Shaping a nanobody against a Streptomyces aldehyde-activating protein

The starting nanobody meets the aldehyde-activating protein with all three CDR loops. Every structure and binding outcome here is computed, not measured.

Target: MVYQVQGAPDGPHLCSCRHETRISGGPAVLWLGFRKDGLTWTGPGGEPTWYATWPTLRRGFCPRCGTHLVSVADDSHMITVAGFSLDERSGTDPVGHSFRDEAAPWMTITLDDAPLAPQPASP

Starting design: QVQLVESGGGLVQAGGSLRLSCAASGRYFYLYTIAWFRQAPGKEREFVAAVGMYYYTKYADSVKGRFTISRDNAKNTVFLQMNSLKPEDTAVYYCAASLYYGSGSYEEDYYYWGQGTQVTVSS

In silico complex, binder last:
Amino acid sequence: MVYQVQGAPDGPHLCSCRHETRISGGPAVLWLGFRKDGLTWTGPGGEPTWYATWPTLRRGFCPRCGTHLVSVADDSHMITVAGFSLDERSGTDPVGHSFRDEAAPWMTITLDDAPLAPQPASP
Amino acid sequence: QVQLVESGGGLVQAGGSLRLSCAASGRYFYLYTIAWFRQAPGKEREFVAAVGMYYYTKYADSVKGRFTISRDNAKNTVFLQMNSLKPEDTAVYYCAASLYYGSGSYEEDYYYWGQGTQVTVSS
Repeated sequence: MVYQVQGAPDGPHLCSCRHETRISGGPAVLWLGFRKDGLTWTGPGGEPTWYATWPTLRRGFCPRCGTHLVSVADDSHMITVAGFSLDERSGTDPVGHSFRDEAAPWMTITLDDAPLAPQPASP
Repeated sequence: QVQLVESGGGLVQAGGSLRLSCAASGRYFYLYTIAWFRQAPGKEREFVAAVGMYYYTKYADSVKGRFTISRDNAKNTVFLQMNSLKPEDTAVYYCAASLYYGSGSYEEDYYYWGQGTQVTVSS
């Protein structure tokens, strides 16, 4: 374990945008939101190796094993954690699927209790 | 609850430029996917552009290279820079948002909608 987080994850969700699937090599990434000040790096080298995807967004990965750990925007107090990098994943069921229109057509994802509903038509 | 207010619309000559703004109220703006849709008289509303919480951007083919979507999380604002405007770009432009969820071009995934701003491109 190279990090610890405090509290329950905020807004677990999947993302299938082409950038995320290209970086991970998988059909989606599970992201979990935490406060930046609620994450502590516990590995021997401290912080992960950082890669800047955009000027204001960087992602961290373990330099020893390559595990994709986090994504963080400079202009946010939140950090998002790749959910399958956690040992304990209670309370991490996704409530949504960002850029699901870019998901592989052979992949069907059913999200129980998903809060997103079609926008009601205005009368 | 989130409220969205569009601004920056108006009348412009073909070949000109406009910059639309979408100001969002409420907490957690940095977690939203924000999109622009537009509706011309007598036509169905169509996708224009989206920007995700991780700054991934997506554009309709008809606006690629001419329009640029961006976000400023410190100001809770998304912008649509519209260059090389054509009469076919005349429409009411709507800002739409989805917290954590369903994004890209699928209109039904956007839960919150602004009231729209008129853009008129004269020949």

Numbering is sequential along each chain, not an antibody scheme. In CDR1, Tyr30 rests on target Ser76 and His77. In CDR2, Tyr54 packs against target Leu57, Ser71 and Thr80, while Lys58 pairs with target Asp101 and Glu102. CDR3 acids meet target Arg100. This design is our first baseline, the best so far against which each variant is compared.

Problem: Does Y54R+S103V damage binding?

Solution: It does; predicted binding suffers greatly. Arginine replaces a ring that packs and hydrogen-bonds to target Thr80, and valine replaces a lightly contacting CDR3 serine. No reliable pose emerges to separate their effects.

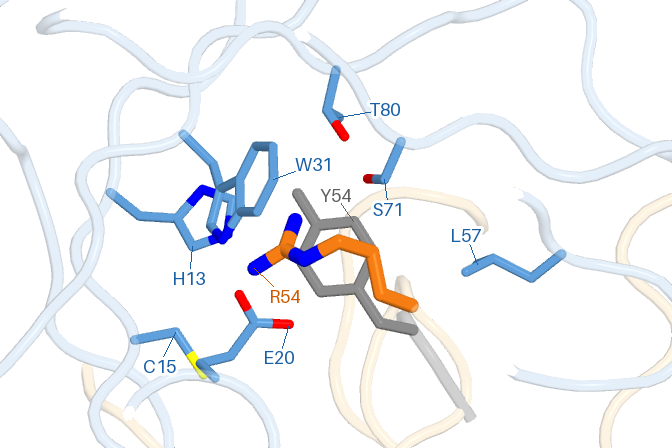
Y54R near target Leu57, Ser71 and Thr80, with the old side chain gray, the new orange and target residues blue. Only one of the repeated predictions is pictured each time, with dashes for its possible hydrogen bonds; the text follows the consensus of the predictions, so the two can differ.

Problem: Is the effect of Y30F+S103R on affinity positive, negative or null?

Solution: Strongly negative, by prediction. Phenylalanine lacks the hydroxyl Tyr30 can offer target His77, and arginine adds bulk beside target His97 to Phe99. The pose is too uncertain to blame either.

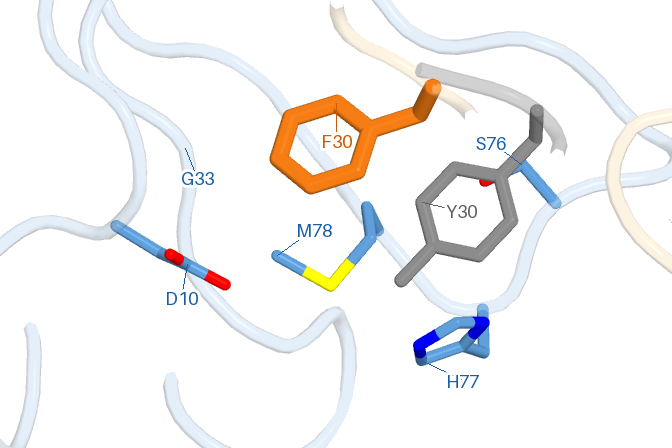
Y30F near target Ser76 and His77.

Problem: If we make Y54T+S105I, do we lose affinity?

Solution: No, we gain predicted affinity, and this becomes the baseline. Thr54 hydrogen-bonds to target Glu20 and packs against Trp31 and Arg59. Ile105 trades serine's hydrogen bond to target Asp101 for packing. The pose shifts, and Tyr30 switches its hydrogen bond from target His77 to Asp10. The smaller residue at 54 may allow this reseating, though neither change is isolated.

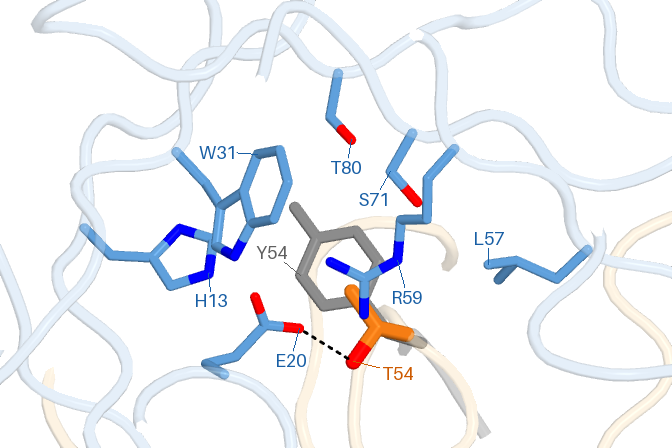
Y54T near target Glu20, Trp31 and Arg59.

Problem: Could you say whether V51T+K58I favours binding?

Solution: No, it is predicted to be very unfavourable. Val51 only grazes target Phe99, but Lys58 forms salt bridges with target Asp101 and Glu102 that isoleucine cannot. Lost charge pairing is a plausible cause, although no dependable pose confirms it.

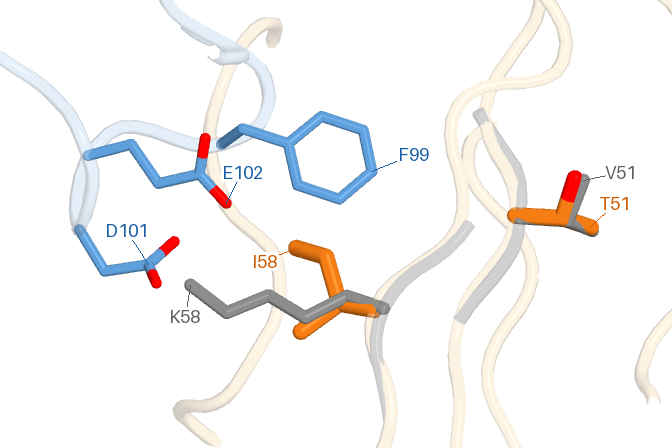
K58I+V51T overlaid on the baseline pose, near target Phe99, Asp101 and Glu102.

Problem: Assess whether Y55V+G102T damages binding.

Solution: It does; modelled binding suffers. Val55 keeps tyrosine's contact with target Trp54 but not Leu57, perhaps for lack of reach. Thr102, like glycine, only brushes the target. CDR1 loses some packing while CDR3 gains some.

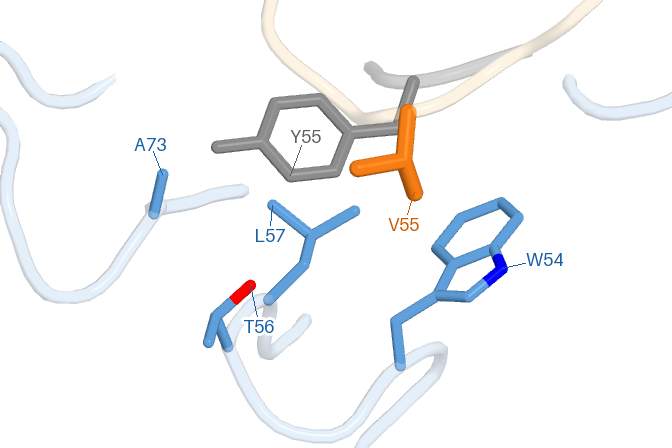
Y55V near target Trp54 and Leu57.

Problem: Which way does L31I+T54Y+Y101D move affinity?

Solution: Sharply down in the prediction, with no trustworthy pose. Isoleucine alters a leucine lying against target Asp10, Gly11 and His13, tyrosine replaces the threonine bonded to target Glu20, and aspartate charges a lightly contacting CDR3 position. Restoring an original residue offers no guarantee once other changes intervene.

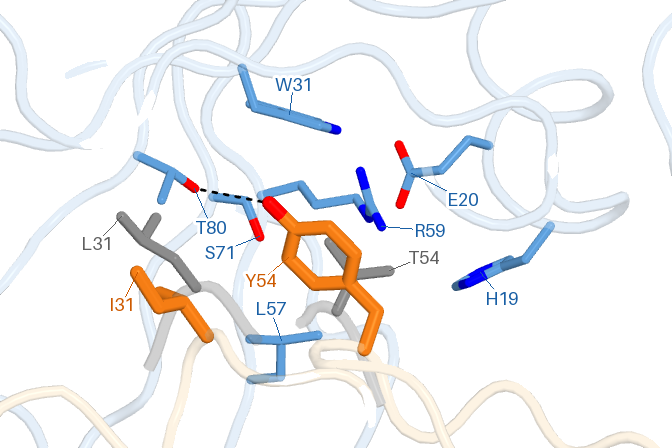
T54Y+L31I, with target Glu20, Trp31 and Arg59.

Problem: If we make L99S+Y101Q+Y111E, do we lose affinity?

Solution: Yes, computed affinity falls steeply. Leu99 and Tyr101 skim target Gly96, and Tyr111 packs against target Pro118. Those sparse contacts hardly explain why the pose becomes unreliable; these large side chains may also support CDR3's shape.

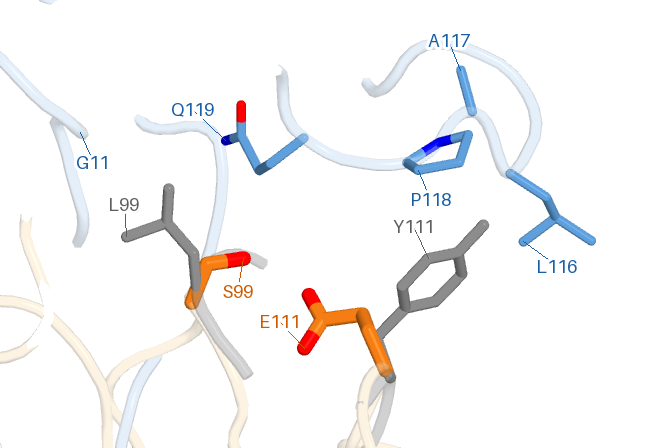
Y111E+L99S overlaid on the baseline pose, near target Gly11 and Pro118.

Problem: Is L31I+Y56H+G102K favourable for binding?

Solution: No, the prediction is far worse. His56 keeps target Cys17 and Phe99 but loses tyrosine's packing on Arg18 and His19 and its hydrogen bond to Glu102, probably because it is shorter. Ile31 loses leucine's contacts, and Lys102 finds no lasting partner.

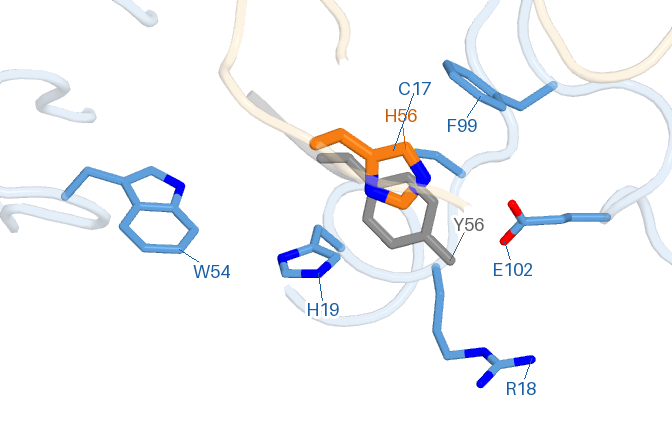
Y56H near target Cys17, His19, Phe99 and Glu102.

Problem: Does K58I+S103R+Y112V damage binding?

Solution: It does, severely, in the model, leaving no credible pose. Lys58's salt bridges go again, arginine may crowd target residues 97 to 101, and valine replaces a tyrosine skirting target Pro118. The repeated changes grow more suspect, but neither stands alone.

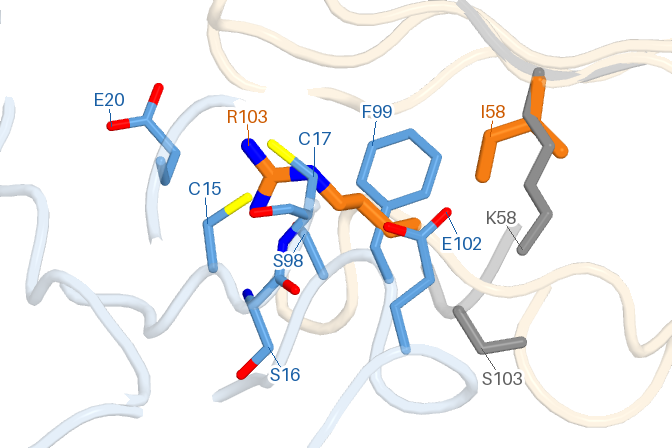
S103R+K58I overlaid on the baseline pose, near target Ser98, Phe99 and Glu102.

Problem: Is the effect of L99V+G104N+D109M positive, negative or null?

Solution: Strongly negative for predicted affinity. Methionine cannot keep Asp109's salt bridge to target Arg100. Leu99 and Gly104 make only glancing contact, though replacing them could reshape the loop. The pose is unresolved.

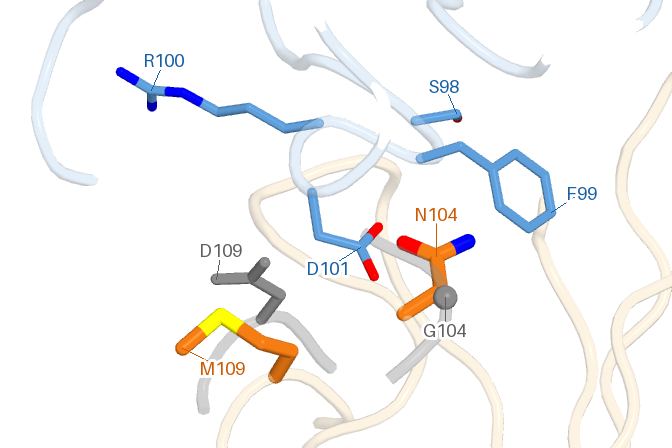
G104N+D109M near target Phe99, Arg100 and Asp101.

Problem: If we make G26K+L31N+S103N, do we lose affinity?

Solution: No, expected affinity rises, and this becomes the baseline. Asn31 trades leucine's packing for a hydrogen bond to target Asp10. Where serine only brushed past, Asn103 packs on target Ser98 and bonds backbone to backbone with His97, Phe99 and Arg100. Since these bonds use the main chain, asparagine may help by shaping the loop. Position 26 has no steady contact before or after. The credit belongs to the set.

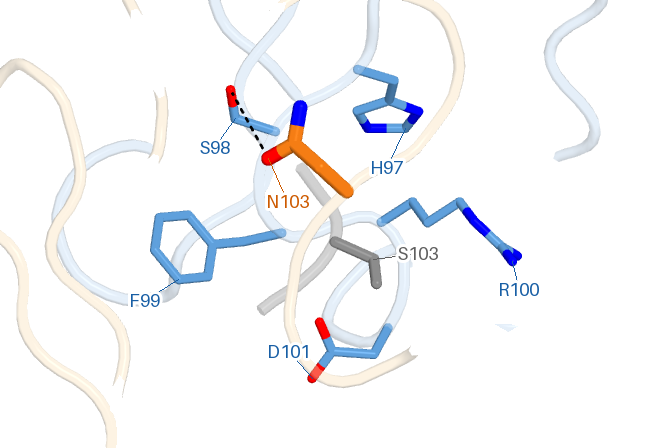
S103N beside target His97, Ser98, Phe99 and Arg100.

Problem: Could you say whether Y56F+N103L+Y106D favours binding?

Solution: No, modelled binding is much poorer, with no convincing pose. Phenylalanine drops the hydroxyl suited to target Glu102, leucine replaces the backbone-bonded asparagine, and aspartate puts negative charge where Tyr106 lay against target Arg100 and Asp101. Any could contribute.

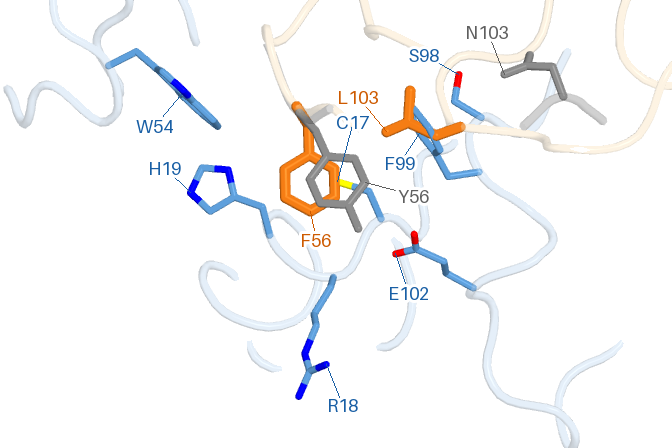
Y56F+N103L overlaid on the baseline pose, near target Cys17, Ser98 and Glu102.

Problem: Assess whether Y28F+M53H damages binding.

Solution: It does; predicted binding suffers badly. Tyr28 hydrogen-bonds to target Arg35 and packs on His77 and Met78, whereas Phe28 holds no steady contact, suggesting the hydroxyl anchors the ring. His53 gains a hydrogen bond to target His13 but loses methionine's packing on Trp31.

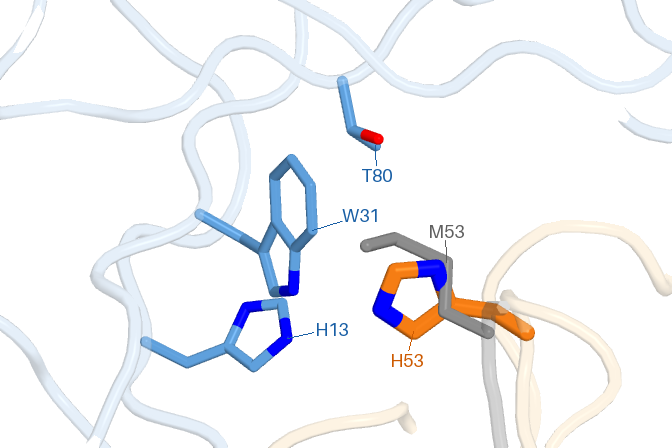
M53H near target His13, Trp31 and Thr80.

Problem: Which way does T54V+L99A+Y111F move affinity?

Solution: Far downward, as computed, with the pose in doubt. Valine matches threonine's shape but cannot hydrogen-bond to target Glu20. Alanine shortens Leu99, now packed against target His13 and Val95, and phenylalanine strips the hydroxyl from Tyr111, beside target Ala117.

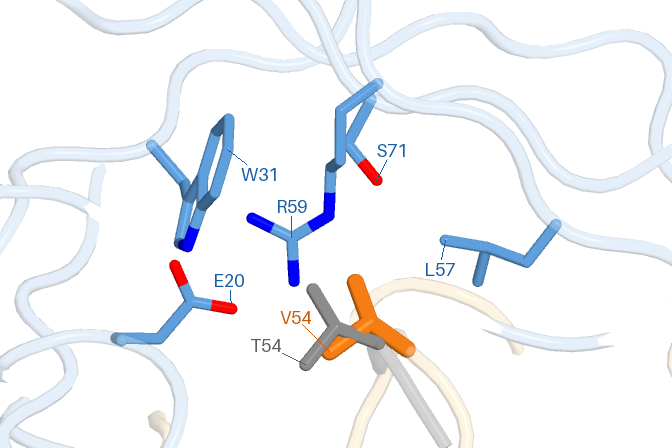
T54V overlaid on the baseline pose, near target Glu20, Trp31 and Arg59.

Problem: If we make Y101T+G104R, do we lose affinity?

Solution: Yes, predicted affinity falls heavily. Thr101 loses tyrosine's backbone bond with target His97 and its packing on Ala114. Arg104 only grazes target Asp101, forming no salt bridge. Leu99 and Ile105 also lose packing, suggesting a disturbed CDR3.

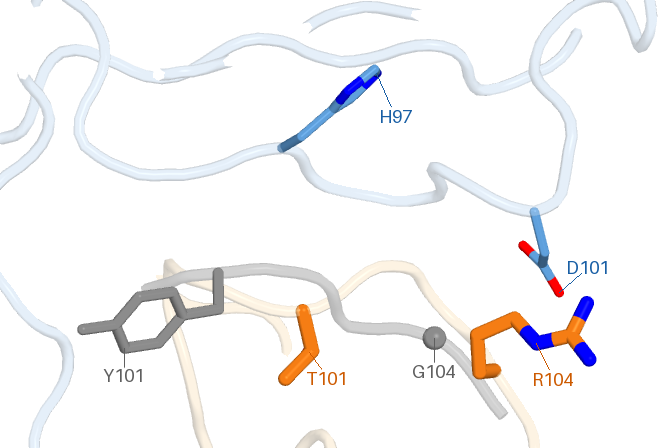
Y101T+G104R near target His97 and Asp101, with the old binder laid onto the new pose.

Problem: Is T54M+G102W+I105D favourable for binding?

Solution: No, it is expected to be very unfavourable. Methionine lacks Thr54's hydroxyl, tryptophan adds bulk where glycine skirts target His97, and Asp105 could repel target Asp101. Without a reliable pose, these remain inferences.

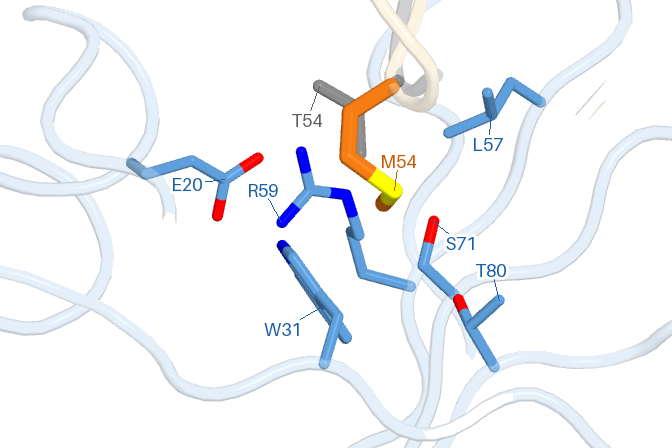
T54M overlaid on the baseline pose, near target Glu20, Trp31 and Arg59.

Problem: Does Y55H+Y101F+Y112S damage binding?

Solution: It does; modelled binding suffers greatly. His55 keeps target Trp54 but loses Leu57 and tyrosine's hydrogen bond to Asp75. Phe101 loses the backbone bond with target His97 and packing on Ala114, despite retaining a ring. Position 112 has no steady contact either way.

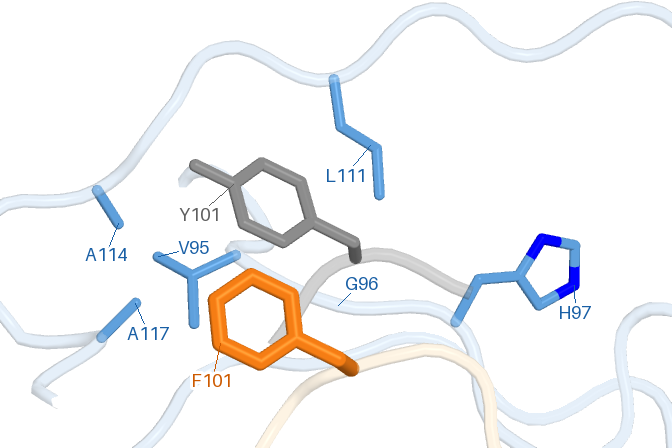
Y101F near target Val95, His97 and Ala114.

The best design overall carries G26K+L31N+Y54T+S103N+S105I. Its predicted binding is far better than the start's, and its interface is modelled with moderate confidence.

Final design: QVQLVESGGGLVQAGGSLRLSCAASKRYFYNYTIAWFRQAPGKEREFVAAVGMTYYTKYADSVKGRFTISRDNAKNTVFLQMNSLKPEDTAVYYCAASLYYGNGIYEEDYYYWGQGTQVTVSS

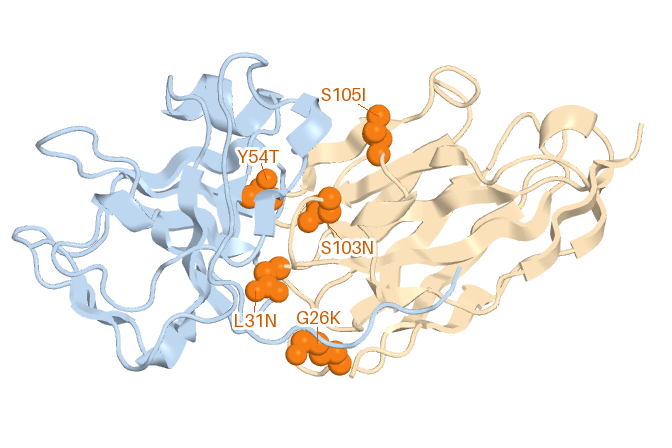
The final complex, target pale blue and binder pale orange, with side chains that differ from the start as orange spheres.

What does this target want? The predictions favour small polar binder residues at three places: Asn31 facing target Asp10, Thr54 facing Glu20, and Asn103 along the backbone from His97 to Arg100. They favour complementary charges, with binder Lys58 meeting target Asp101 and Glu102, and binder Asp109 meeting Arg100. Tyrosines at binder positions 28, 30, 55 and 56 combine packing with hydrogen bonds, Tyr101 lies along target His97, and Met53, Leu99 and Ile105 supply nonpolar packing.

The predictions argue against shrinking those tyrosines or removing their hydroxyls, neutralising the charge pairs, placing bulky or nonpolar residues at 54 or 103, and replacing glycines 102 and 104. Every variant combines changes, so each preference remains an inference.